Side-chain requirements of a nanobody interface with a PIN domain protein

The starting design is a 120-residue nanobody that sits with all three CDR loops against a largely helical face of its target, a PIN domain-containing protein from a Cyclobacteriaceae bacterium. Structures and outcomes alike are computed, with each effect on binding inferred from a modelled complex rather than measured.

Target sequence: MEKLFLDTNLLLDFVLDRKPFSDQAERIIQLRFTHKKRLFTSALSIANVAYVVRKAGQNPFQVIAEMMDWVEIVNLTKAEFSQTIKSTFKDFEDALQFYTALEVGADVIITRDLKDFSSSSIPVNSPTQYLRTIKE

Starting nanobody: QVQLQESGGGLVQPGGSLRLSCAASGSTSNVWKMGWYRQTPGNQRELVATIFLIGLARYADSLKGRFTISRENAENTVYLQMNSLKPEDTAIYYCKYEALIGVYGPEVYWGQGTQVTVSS

This is the structural model for those sequences.
């Protein structure tokens, strides 16, 4: 089964219905059910989602509990931080997300911020780019 | 292939409550989300609430706290609990069924609507 690593903004686009991006995020999530894709994100992304949804007036405990039914969470260990510190990424959090995707053996990183992952050895697609590769 | 049956509409006084239900029947294994929209004469249908197969609920901002959408666990039936009703909630309420994208058949089904009237 193909492993898709979802960045924080994709998750927020879906959960908070952030137009115009939420429709594409919703379609990516549907691939778990229609094409048996495995969806992954980092524990860092989950913590960020919890923070942002609380600020938006939603209950983060409920949102995260529901998210755990359809996305697999990748733990963060010292190994990912050590790799991040030595990386050539411009942004610390982007590097940390990349090494988390490597840990789970992700086949693709799904993000609308393609330039943030320009140093990635894993293929990086926007939701739109990835969805073009899917036969319906 | 999917048929929607709404019920629970009617006349209610301001401050009152109603519970709408929408039962989906037929080939419903492809459900992704179900929800409620409402429409007044001369206006477009507007979102009231939606609930996903995966449990997440969304609400129109103006209705936050007064309306609750829920789903029956073993059935493709959704409910809209409407509390503290106001005259501006008067509308036809439509059930919407959205299928998983990329499966055969229509992606969207609508019910016939149920009238809610909030009046003294």

Numbering runs sequentially along each chain and follows no antibody scheme. In CDR1, W32 lies against target E26, Q30 and F33 and hydrogen-bonds to E26, with which binder K33 forms a salt bridge. In CDR2, F52, I54 and L56 gather around target F14, and I54 also reaches target F33 and W70. Binder R58 pairs with target D17 and hydrogen-bonds to the F14 backbone. In CDR3, L100 rests on target Q30, F33 and T34, and I101 on target R27 and Q30. Each variant is built from and compared with the working design, the best obtained up to that point.

The combination of L56W, V103P and G105D is predicted to improve binding. In CDR2, L56 touched only target F14, whereas the broader tryptophan also reaches V15, V63 and E66. In CDR3, neither replaced residue had a stable partner; now P103 meets target H35, L131, I134 and K135, and D105 forms a salt bridge with target R27. Greater nonpolar burial and the new charge pair could both contribute, although binder E98 now lies near the like-charged target E26. All three substitutions enter the working design.

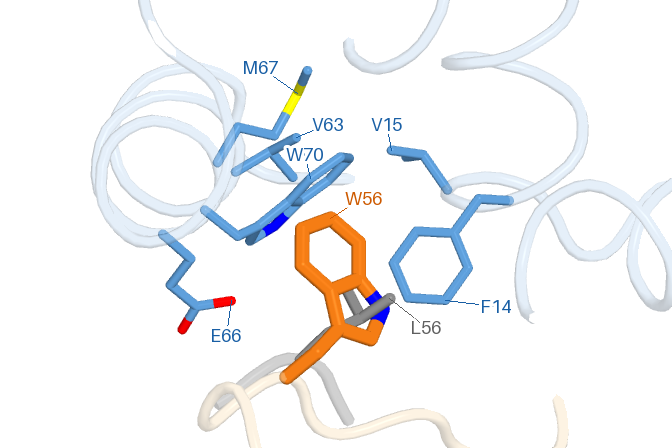
L56W beside target F14, V15, V63 and E66, with the old side chain gray, the new one orange and target residues blue. Each close-up shows one of several predicted models, with close polar atoms joined by dashes; some don't hold up in repeat predictions, and the text doesn't count them.

With K33R, L100M and I101Y, computed binding goes down sharply. No reliable placement emerges, so only the former contacts are known: binder K33 paired with target E26, L100 lay against target Q30, F33 and T34, and the I101 backbone bonded to Q30. Arginine keeps the charge but alters its reach, and tyrosine needs more room than isoleucine; either might disturb the fit.

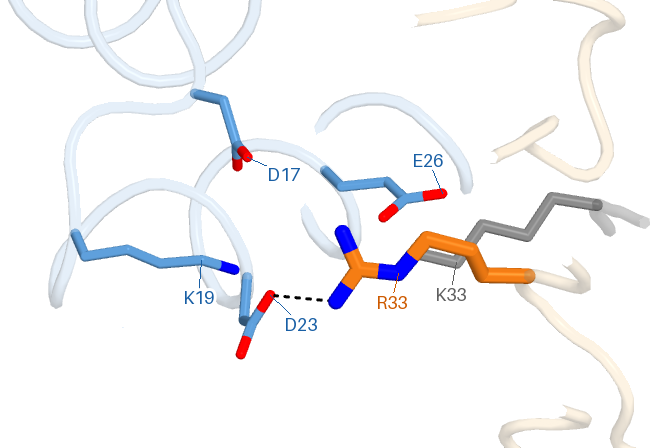
K33R near target D17, D23 and E26.

I101Q with P103E gives a large predicted loss. The model cannot settle on a binding arrangement. Both substitutions make CDR3 more polar, and glutamate may be poorly suited to the site beside target L131 and I134 that the proline ring occupied.

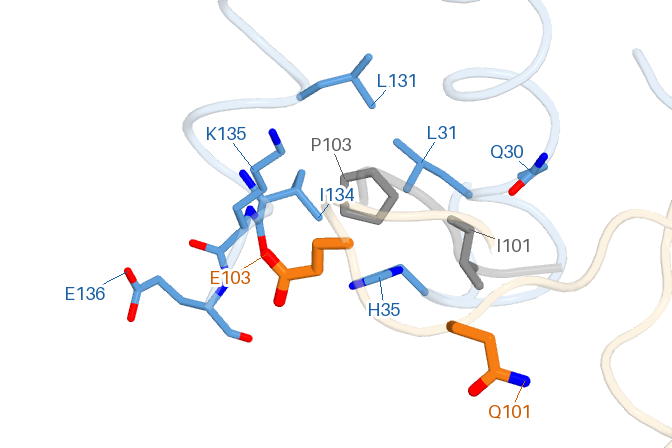
I101Q and P103E, overlaid on the earlier pose, near target Q30, H35, L131 and I134.

Together, E98R, G102A and D105N are predicted to diminish binding greatly. The complex is too uncertain to interpret. Arginine might have relieved the repulsion between binder E98 and target E26, but asparagine cannot keep the salt bridge from D105 to target R27. Alanine also restricts a position whose glycine backbone bonded to target Q30.

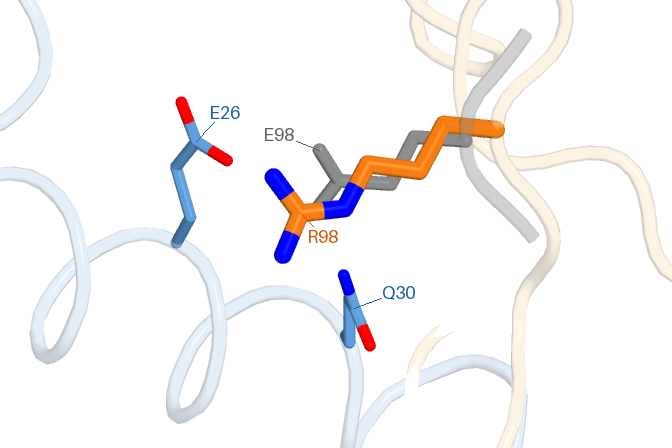
E98R near target E26 and Q30.

The CDR2 pair F52Y and R58Y is predicted to impair binding severely, leaving no dependable pose. F52 lay against target F14 and E26, while R58 bonded to the F14 backbone and formed salt bridges with both D17 and E26. An uncharged tyrosine cannot make those bridges, which is a plausible cause, though the added hydroxyl at binder position 52 may also matter.

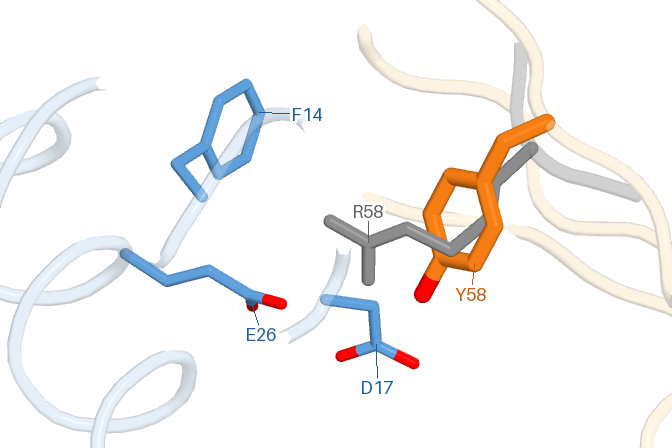
R58Y, overlaid on the earlier pose, with target F14, D17 and E26.

T28I with L100K yields a predicted gain. Binder position 28, in CDR1, has no persistent contact before or after. Position 100 leaves target Q30, F33 and T34 for E136, where a lysine suits the acidic surroundings, although no salt bridge is evident. The nanobody shifts: its N30 meets target T34, F52 meets target Q30, and W32 gains target R27 while losing its hydrogen bond to E26. The benefit may come from this resettling as a whole, and both substitutions are carried forward.

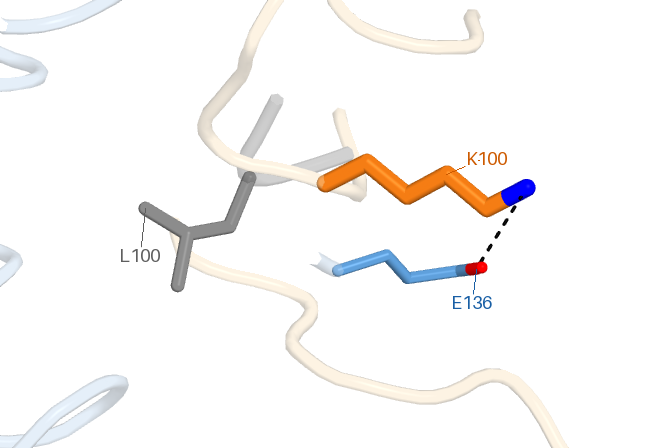
L100K beside target E136, with the old binder overlaid on the new pose.

Computed binding falls steeply with N30Q and K100Y. The longer glutamine loses the contact that binder N30 made with target T34, and the tyrosine lies against target Q30 instead of E136. Binder F52 and the L53 backbone both lose target Q30, while W32 regains its bond to E26, suggesting that the preceding shift is partly undone.

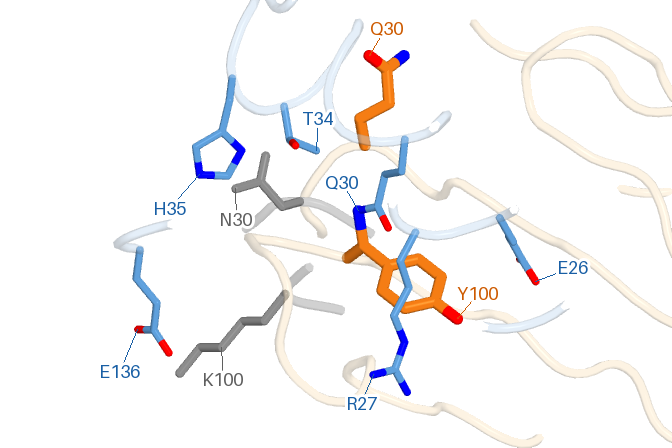
N30Q and K100Y among target Q30, T34 and E136.

A large predicted loss follows W56N and P106L. Binder W56 covered target F14, V15, E66, M67 and W70, whereas the small, polar asparagine only hydrogen-bonds to the F14 backbone. In CDR3, position 106 exchanges target R27 for F33, and the nanobody adopts a different pose. Uncovering the mostly nonpolar patch is probably costly, but removing the proline may also loosen the loop.

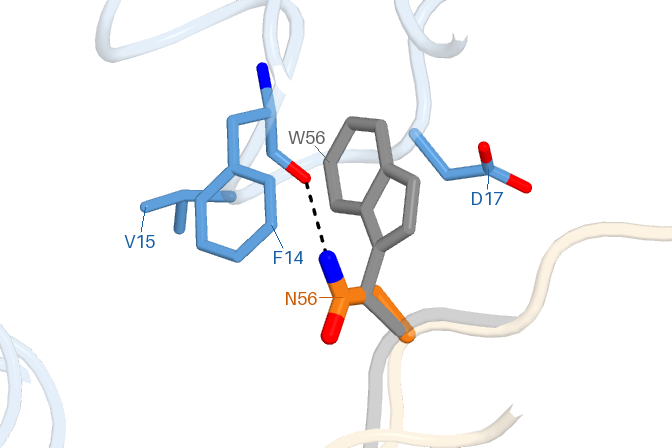
W56N with target F14, V15 and D17, the old binder overlaid on the new pose.

N30S and K100H are predicted to impair binding heavily. The nanobody can no longer be placed with confidence. Both side chains become shorter, and histidine is mostly uncharged, so they may fail to maintain the contacts with target T34 and E136, respectively.

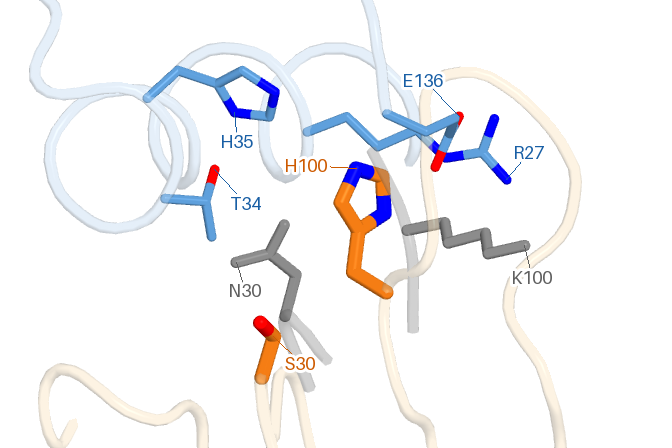
N30S and K100H near target T34, H35 and E136.

I54M with V108I is predicted to boost binding. In CDR2, methionine keeps the isoleucine's contacts with target F14, F33 and W70, but gives up I29 and Q30, including a backbone hydrogen bond to the latter. Position 108, in CDR3, stays clear of the target. A flexible, sulfur-containing side chain may fit better among aromatic rings, but the contacts alone do not explain the gain. Both substitutions join the working design.

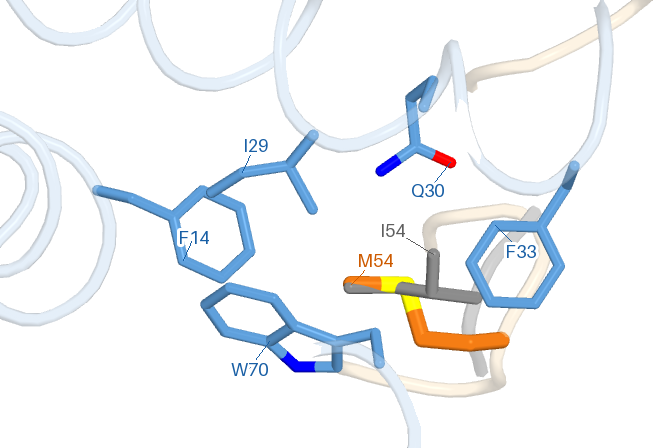
I54M among target F14, I29, Q30, F33 and W70.

For N30L with K100T, computed binding drops markedly. Binder N30 by now hydrogen-bonds to target E136 as well as touching T34; leucine cannot form that bond and only grazes target F33 and T34. The short threonine loses E136 and merely brushes target Q30 and T34. The pose shifts, as might be expected once both side chains release E136.

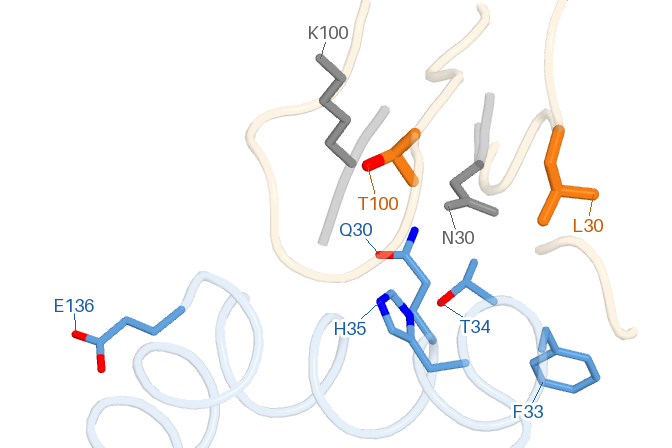
N30L and K100T near target Q30, F33, T34 and E136.

Combining R58Y and I101Y brings a large predicted loss, with no credible arrangement of the complex. The salt bridge from binder R58 to target E26 cannot survive. I101 had been nestled among target R27, L31, T34 and H35, its backbone bonded to R27 and E136, and an aromatic ring may be too bulky there.

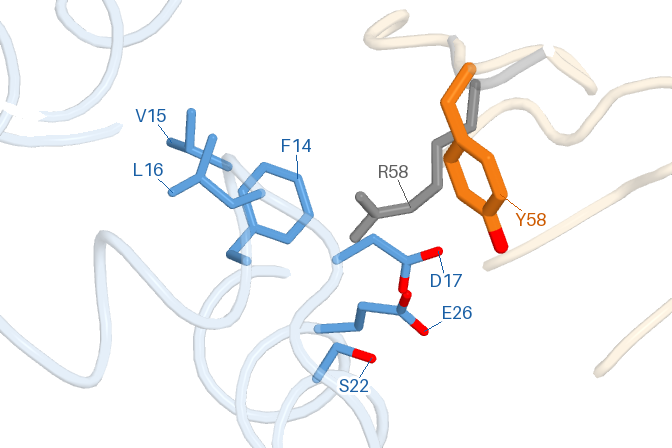
R58Y, overlaid on the earlier pose, near target F14, D17 and E26.

F52Y, Y104F and D105I are predicted to diminish binding substantially. Binder Y52 gains a hydrogen bond to target E26 but loses target Q30. In CDR3, position 104 trades a backbone bond to target R27 for contact with I134, and position 105 loses what had become a marginal contact with R27. As the pose shifts, binder N30 leaves target T34 and E136. The new hydrogen bond apparently cannot compensate for this rearrangement.

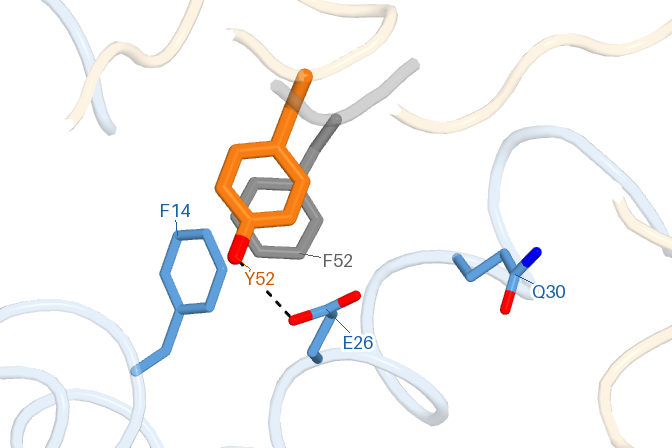
F52Y with target F14, E26 and Q30.

Computed binding goes far down with F52L, R58E and D105S. No trustworthy pose results. Glutamate would put a negative charge beside target D17 and E26, where arginine was complementary, and leucine offers target F14 less surface than phenylalanine. The serine replaces only a faint contact with target R27.

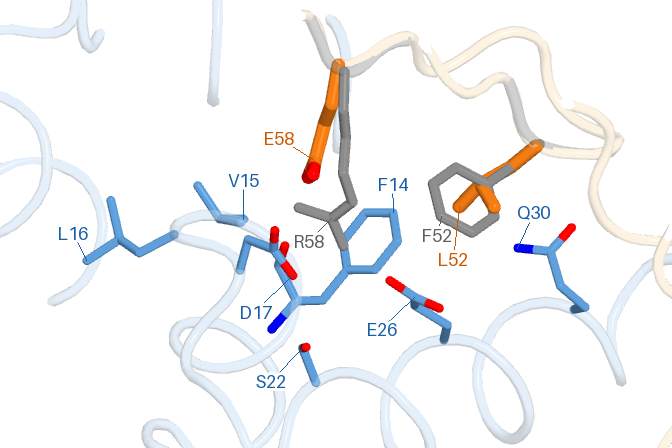
F52L and R58E, overlaid on the earlier pose, near target F14, D17, E26 and Q30.

R58S, K100P and G102D produce a severe predicted loss, again without a well-defined complex. Serine lacks the reach and charge that arginine offered target D17 and E26. Proline removes the lysine beside target E136, and aspartate adds a like charge where the glycine backbone bonded to that glutamate.

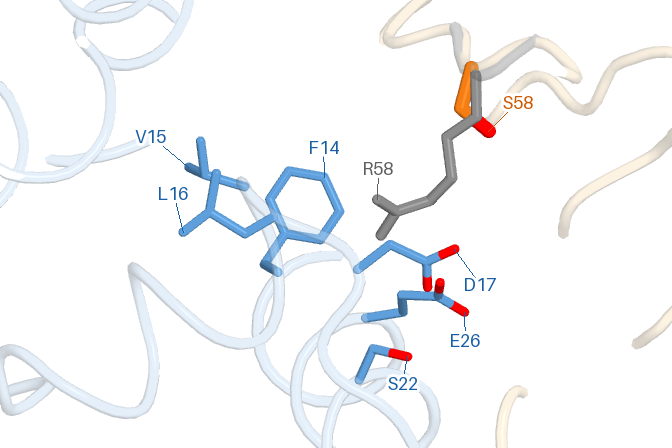
R58S, overlaid on the earlier pose, near target F14, D17 and E26.

The best design overall carries T28I, I54M, L56W, L100K, V103P, G105D and V108I. Its modelled interface is confident, and it is predicted to bind far better than the starting nanobody.

Final nanobody: QVQLQESGGGLVQPGGSLRLSCAASGSISNVWKMGWYRQTPGNQRELVATIFLMGWARYADSLKGRFTISRENAENTVYLQMNSLKPEDTAIYYCKYEAKIGPYDPEIYWGQGTQVTVSS

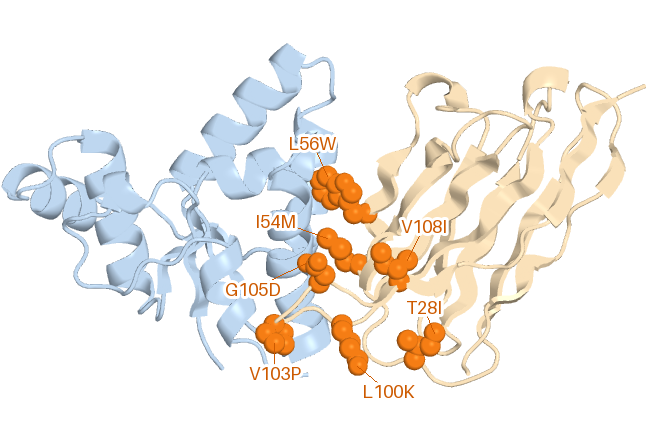
The whole final complex, with the target pale blue, the binder pale orange and side chains that differ from the start as orange spheres.

Because substitutions always came in groups, preferences at single positions remain inferences. The predictions favor broad nonpolar coverage of target F14, V15, F33, M67 and W70, supplied by phenylalanine, methionine and tryptophan at binder positions 52, 54 and 56. They also favor positive charge toward target D17 and E26, from binder K33 and R58; every variant that replaces R58 loses a reliable pose.

Around target R27, T34, H35 and E136, the predictions favor a short hydrogen-bonding amide at binder position 30, lysine at 100, a branched aliphatic residue at 101 and glycine at 102, with P103 and P106 perhaps shaping CDR3 for its backbone bonds. They argue against a small polar residue at 56, a neutral or acidic one at 58, aromatic or polar replacements at 101, and acidic side chains at 102 or 103.